A minibinder against the CapF C-terminal domain

The binder covered a proline-rich loop near the end of the target chain and part of a neighbouring loop bearing glutamine and histidine. This surface, which offered rings to pack against and backbone groups to hydrogen bond with, belonged to a bacterial capsular polysaccharide assembling protein CapF C-terminal domain-containing protein.

Target sequence: MTENGALPPSDRVHPPTYERRDERGDFVEIVNEGPWETVIHGRMHAGATLGQHYHKECRALFYLVSGRAEVSIVHLAEGGQRSREVLGPRQGIYLLPYETHKIHFTEESAFVLLKSYRYDPEKPDVYPHPIA

Starting minibinder, 90 residues: DIKKEYVEMILEVARLAYSNGKKLGEITYIEFKEKEKYVEIKLELKLPKGPKMIINARVNKNGYIIFIHIVVLFKGKKINEYEFDTRKNV

Here is the predicted structure of the unmutated complex.
Amino acid sequence: MTENGALPPSDRVHPPTYERRDERGDFVEIVNEGPWETVIHGRMHAGATLGQHYHKECRALFYLVSGRAEVSIVHLAEGGQRSREVLGPRQGIYLLPYETHKIHFTEESAFVLLKSYRYDPEKPDVYPHPIA
Amino acid sequence: DIKKEYVEMILEVARLAYSNGKKLGEITYIEFKEKEKYVEIKLELKLPKGPKMIINARVNKNGYIIFIHIVVLFKGKKINEYEFDTRKNV
């Protein structure tokens, strides 16, 4: 087991692949790769938590539209090393297979979540793993 | 026995939630309710030094935990809680 179980933070934050602001408004290309099978958007109150699970096959991209979120990851394939990132508006993070994640929103937030697999209630590929 | 397997899966989650993966304590109550698409399972455990853990879970017919709620009580007061749901009322 590594001494801290944490990974360096900044390598995990994903900026938009393209963005533009003009008098009409904002245009943001969250990601320019795929494929993606499931796209979710939502809003969370400050103090809300998502996740505390991992996937064995599905990868995801969590993208914060507005607000602020703390993302904690346990890297199961690397001996349980831990990492933590803070996301602000227009920042995302990939959540890979065998990465247990907890997303804690510290402000009223809006997000988009992209998943590489469709939800299958018979085989959801979601494994509960509570983390502090 | 499939029910025994489900109980062990649920206990593994509970160990992570409360004791960093280590053994929790002794089961003092088990209840199973068979439903069309899943089994409902209730467990109560006595933890070292007095707390009580109550677990309510649903495991689908393919062996996936689709809902689990874990509450730890000490002297009647909730001191820890974990909830997981793949989707509401799946």
């Amino acid at each position: 087991m590594t001494e801290n179980g944490a990974l360096p933070p900044s390598d995990r934050v994903h900026p938009p692949t393209y963005e533009r602001r003009d008098e009409r408004g904002d245009f943001v290309e969250i990601v320019n790769e795929g494929p993606w099978e499931t796209v979710i958007h939502g809003r969370m109150h400050a103090g809300a938590t998502l996740g505390q699970h991992y996937h064995k096959e599905c990868r995801a991209l969590f993208y914060l539209v507005s607000g602020r979120a703390e993302v904690s990851i346990v890297h199961l394939a690397e001996g349980g090393q831990r990492s933590r990132e803070v996301l602000g508006p227009r920042q995302g993070i990939y959540l890979l297979p065998y990465e247990t994640h907890k997303i804690h929103f510290t402000e009223e937030s809006a997000f988009v979540l992209l998943k590489s697999y469709r939800y299958d209630p018979e085989k959801p590929d979601v494994y509960p793993h509570p983390i502090a | 026995d499939i029910k025994k397997e489900y109980v062990e899966m649920i206990l593994e989650v509970a160990r992570l939630a409360y004791s960093n993966g280590k053994k929790l304590g002794e089961i003092t109550y088990i209840e199973f309710k068979e439903k069309e698409k899943y089994v409902e399972i209730k467990l109560e455990l006595k933890l070292p030094k007095g707390p009580k853990m109550i677990i309510n879970a649903r495991v689908n017919k393919n062996g996936y935990i689709i809902f689990i709620h874990i509450v730890v009580l000490f002297k009647g007061k909730k001191i820890n809680e974990y909830e997981f749901d793949t989707r509401k009322n799946v």

At the outset, the binder's first helix, its fifth strand and its loop residue Ile65 surrounded target Pro128 and Pro130, while binder loops reached along the target from Tyr119 to Tyr127. Each mutant was made from the best design so far and compared with it. All structures were modelled, and every effect on binding is a prediction rather than a measurement.

1. Y64T was predicted to leave the stability of the complex about the same. Binder Tyr64, in a loop, had rested against target Lys123, Pro124 and Tyr127, whereas the shorter threonine reached only Pro124. Binder Phe84 picked up contact with target Tyr127, which may have offset the missing ring. The starting design remained the best design so far.

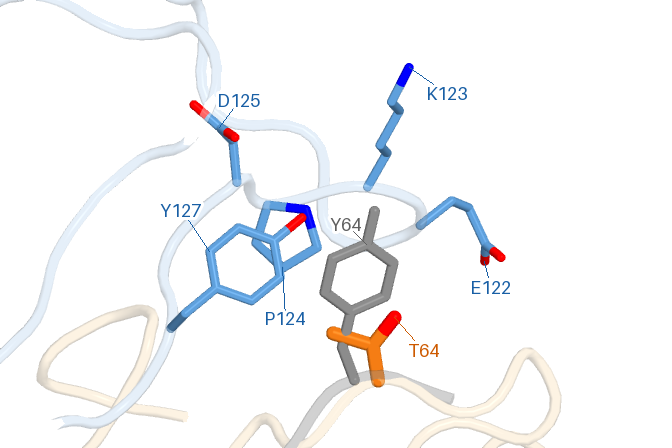
Y64T beside target Lys123, Pro124 and Tyr127, with the old side chain in gray, the new one in orange and target residues in blue. These views use one predicted model apiece and draw its polar contacts as dashes; a bond that most other predictions lack is treated as absent in the text.

2. F84Y, in the binder's fifth strand, made little difference to predicted stability and was not kept. The ring still lay against target His53, Val126 and Pro128, and its new hydroxyl hydrogen bonded to His53. Binder Asn89 also gained bonds to target Gly51, but binder Tyr82 lost its packing with target Gln52 and Pro128, so gains and losses may have cancelled.

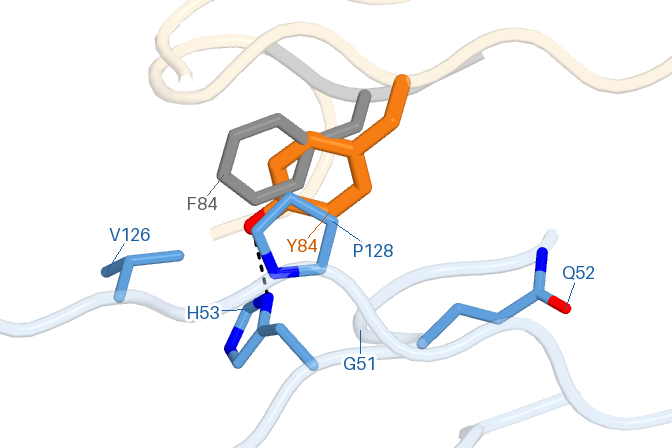
F84Y with target His53, Val126 and Pro128.

3. With L16V, the complex was predicted to be about as stable as before. Leu16, on the binder's first helix, had leaned on target His129 and Pro130, which the shorter valine only grazed. The full reach of leucine therefore seemed to contribute little, although Leu16 stayed in the design.

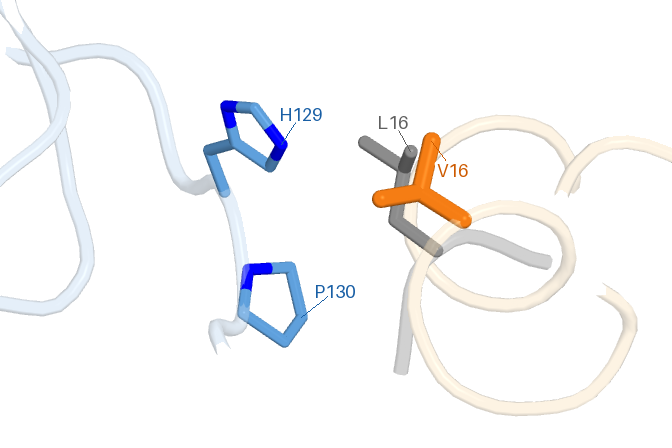
L16V next to target His129 and Pro130.

4. Y82A was predicted to destabilize the complex and was dropped. From the fifth strand, binder Tyr82 had hydrogen bonded to the backbone of target Gln52 and packed against Gln52, Pro128 and Pro130. Alanine made no lasting contact. Aromatic faces pair well with proline rings, and removing that pairing along with the hydrogen bond probably accounted for the loss.

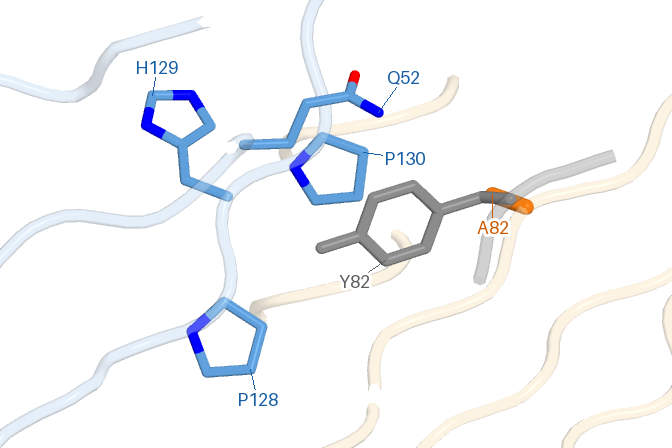
Y82A among target Gln52, Pro128 and Pro130.

5. The loop mutation R87K had no appreciable effect on predicted stability. Binder Arg87 had lain against the ring of target Tyr119, while lysine kept the positive charge but hardly met the ring. That contact appeared dispensable in the starting design, which remained the best design so far.

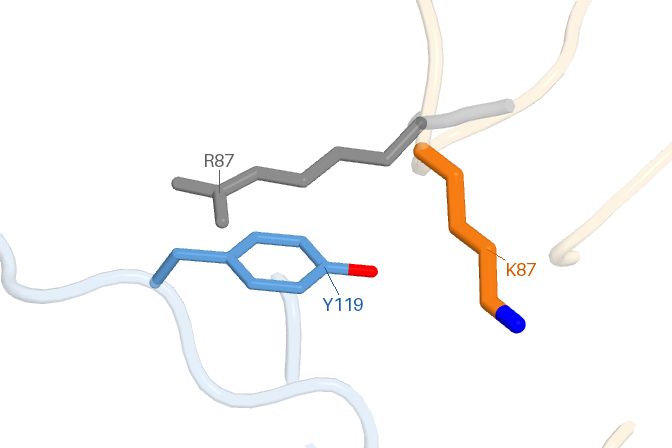
R87K beside target Tyr119.

6. I65Q was predicted to destabilize the complex greatly. Binder Ile65 had made a hydrophobic contact with target Pro128, and with glutamine in this loop the binder could not be placed reliably on the target. A polar amide was probably a poor partner for the nonpolar proline ring, though there were no dependable new contacts to examine. Ile65 was retained.

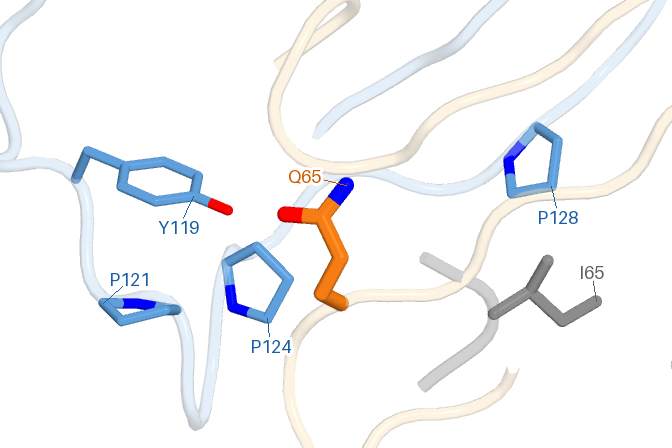
I65Q, laid onto the earlier design's pose, with target Tyr119, Pro121, Pro124 and Pro128.

7. For I65R, the prediction was a large destabilization, and the mutant was discarded. Again the binding arrangement was uncertain. Arginine is long, charged and costly to shield from water, so the two substitutions together suggested that the space beside target Pro128 called for a nonpolar side chain.

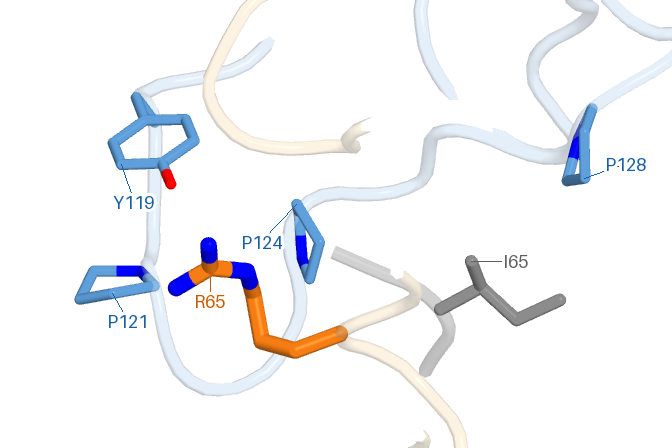
I65R with target Tyr119, Pro121, Pro124 and Pro128.

8. Y82L was predicted to destabilize the complex and was set aside. Leucine kept hydrophobic character but had neither the flat ring that had met target Pro128 and Pro130 nor a hydroxyl for the backbone of target Gln52. The mutant's position on the target was uncertain, so it could only be inferred that hydrophobicity alone was insufficient.

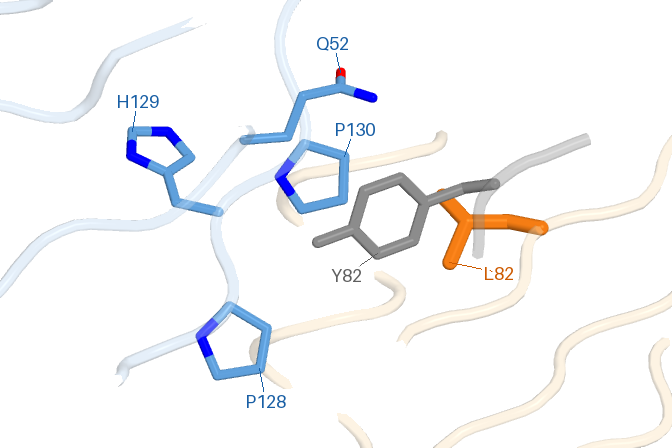
Y82L near target Gln52, Pro128 and Pro130.

9. R87W left predicted stability essentially unchanged and was not adopted. Although tryptophan can stack with tyrosine, it did not take over arginine's contact with target Tyr119 or settle against any other target residue. As with lysine, the starting design seemed to tolerate losing this interaction.

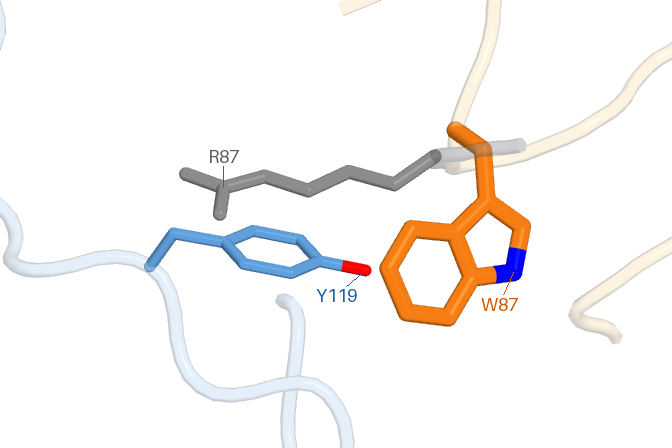
R87W and target Tyr119.

10. T86S was predicted to stabilize the complex greatly. Serine preserved this binder loop's hydrogen bond to target Tyr119 and its contact with target Pro124, giving up threonine's packing against Tyr119. Further along, binder Asn89 gained contacts with target His53 and His55 and a hydrogen bond to target Lys115. Removing the methyl group may have let the binder's tail settle onto the target. This mutant became the best design so far.

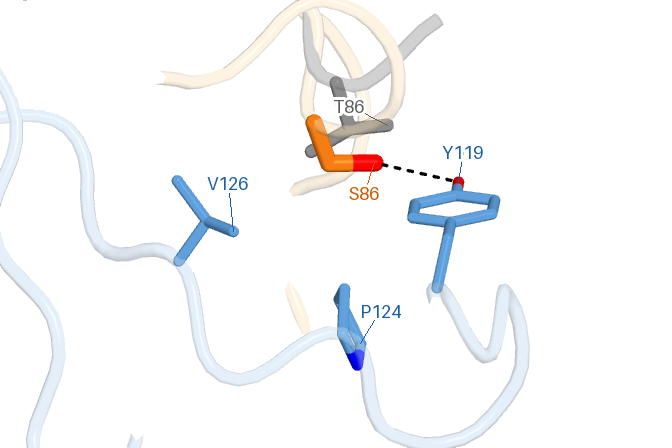
T86S among target Tyr119, Pro124 and Val126.

11. S86P strongly destabilized the modelled complex relative to the T86S design, so Ser86 stayed. Proline touched target Pro124 and Val126 but had no hydroxyl to bond with target Tyr119. Binder Tyr82 also lost its hold on target Gln52 and Pro128, suggesting that the rigid proline had disturbed the preceding strand as well.

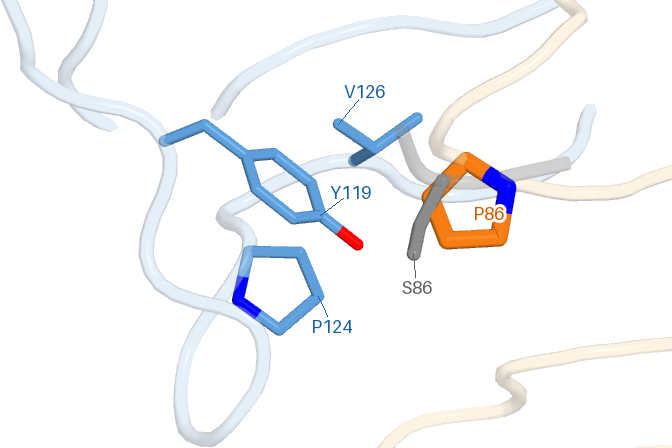
S86P with target Tyr119, Pro124 and Val126.

12. R87M was predicted to destabilize the complex severely and was not kept. Methionine only brushed target Tyr119, where arginine had packed, and binder Ser86 lost its hydrogen bond to that tyrosine. Binder Val13 and Phe84 also parted from target Pro130 and His53, respectively. Lysine and tryptophan had been tolerated alongside Thr86, so the penalty may have reflected either methionine itself or a greater reliance on Arg87 in the serine-containing loop.

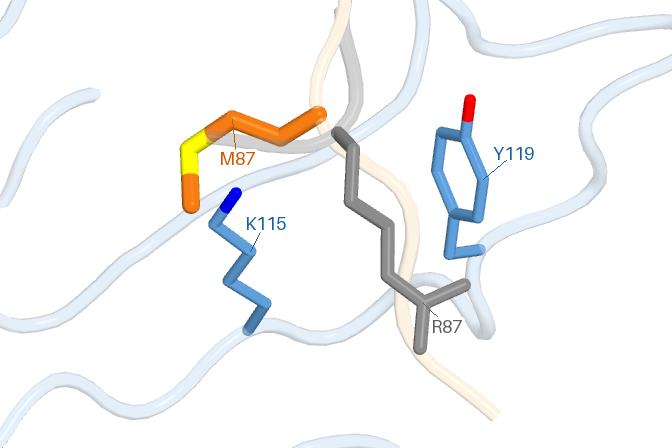
R87M near target Lys115 and Tyr119.

13. A large destabilization was predicted for V39L, in the binder's second strand, and Val39 was retained. Neither side chain had a lasting contact with the target, yet binder Asn89 came away from target His53 and His55, and binder Val90 lost its backbone hydrogen bond to His55. The larger leucine may have shifted the binder's own packing, but the contacts did not explain how the effect reached the tail.

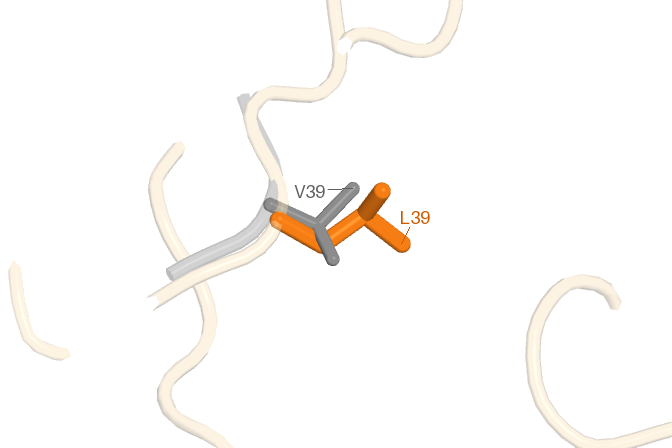
V39L, with no target residue close enough to be drawn.

14. Y82T was predicted to destabilize the complex greatly and was discarded. In the best design so far, binder Tyr82 bonded to the backbones of target Gln52 and His129 and lay against Gln52, Pro128 and Pro130. Threonine held none of these contacts, and binder Asn89 lost target His55 and Lys115. A hydroxyl on so short a side chain apparently could not replace the reach and surface of tyrosine.

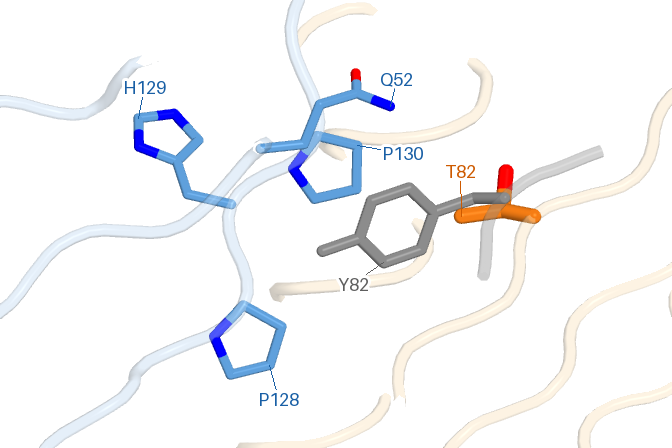
Y82T with target Gln52, Pro128, His129 and Pro130.

15. N60S, in the binder's third strand, sharply destabilized the predicted complex. Binder Asn60 had hydrogen bonded to the backbone of target Pro121 and Glu122, and serine, probably too short to span the gap, made no steady contact. Bonds from binder Tyr82 to target His129 and from binder Asn89 to target Lys115 also disappeared, hinting that the asparagine helped align the wider interface. Asn60 was kept.

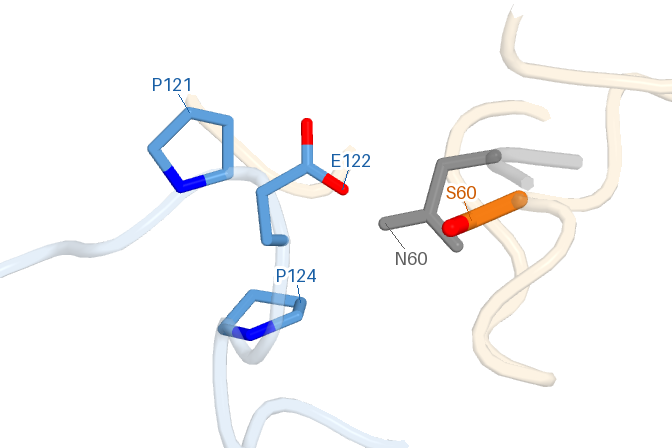
N60S beside target Pro121, Glu122 and Pro124.

16. K88L was predicted to stabilize the complex. At this position in the binder's tail, lysine and leucine alike only skimmed target His53, and the differences lay with their neighbours. Binder Val90 gained target Gly51 and His53 while leaving Ile103, and binder Asn89 gave up packing with target His53 and His55. The benefit may have come from reseating the tail, although this exchange did not clearly explain it. The mutant, carrying T86S and K88L, became the best design so far.

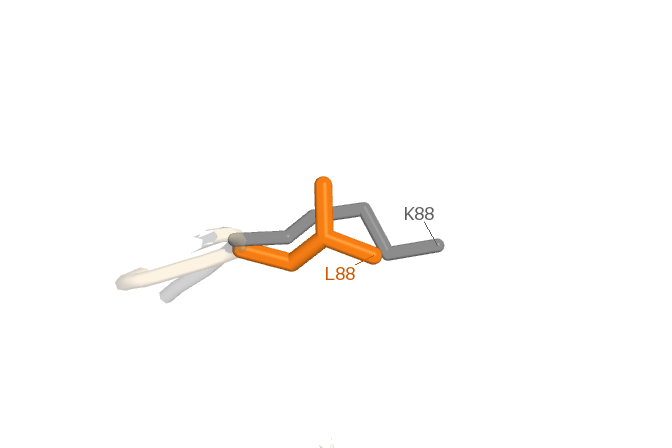
K88L, with no target residue near enough to be shown.

17. Y64M was predicted neither to stabilize nor to destabilize the complex appreciably, and it was not carried forward. Methionine kept tyrosine's contacts with target Pro124 and Tyr127 and lost the one with Lys123. Together with the earlier threonine mutant, this suggested that the position did not require an aromatic ring.

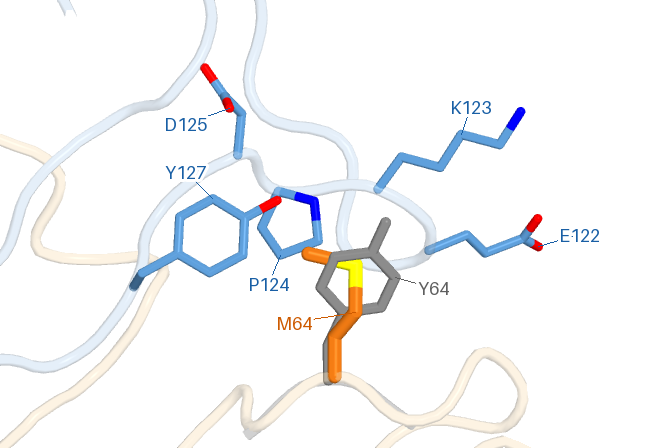
Y64M beside target Lys123, Pro124 and Tyr127.

18. V13R was predicted to destabilize the complex greatly and was dropped. On the first helix, binder Val13 had touched both target Pro128 and Pro130. Arginine kept Pro128 and bonded to its backbone but lost Pro130, as did binder Leu16. Despite some new contacts elsewhere, the long, charged side chain probably spoiled the close nonpolar fit between the helix and the prolines.

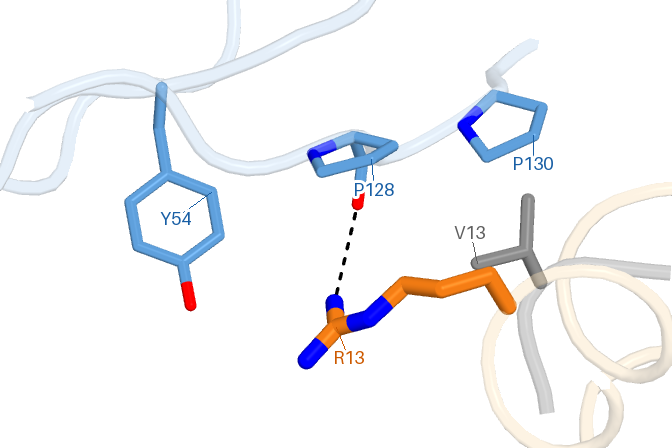
V13R with target Tyr54, Pro128 and Pro130.

The best design overall carried T86S and K88L and was predicted to form a far more stable complex than the starting design.

Final sequence: DIKKEYVEMILEVARLAYSNGKKLGEITYIEFKEKEKYVEIKLELKLPKGPKMIINARVNKNGYIIFIHIVVLFKGKKINEYEFDSRLNV

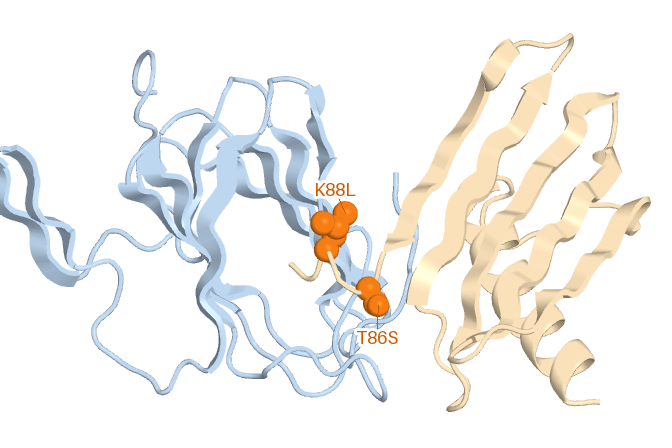
The whole final complex, with the target in pale blue, the binder in pale orange and the T86S and K88L side chains as orange spheres.

The predictions favored a binder that enclosed target Pro128 and Pro130 with nonpolar and aromatic side chains: Val13, Ile65, Tyr82 and either phenylalanine or tyrosine at position 84. They also favored polar groups of the right reach, with binder Asn60 and Tyr82 bonding to the target backbone and the small Ser86 bonding to target Tyr119. Leucine was preferred to lysine at binder position 88, in a tail where Asn89 bonded to target Lys115 and Val90 nestled among target Leu50, Gly51, His53, His101 and Leu113, although those last two binder residues were never mutated.

Binder positions 16 and 64 tolerated the substitutions tried. The predictions disfavored arginine at 13, polar or charged residues at 65, smaller nonaromatic residues at 82, serine at 60 and proline at 86. With Ser86 in place, they also argued against methionine at 87 and against leucine at 39, even though that position lay away from the target.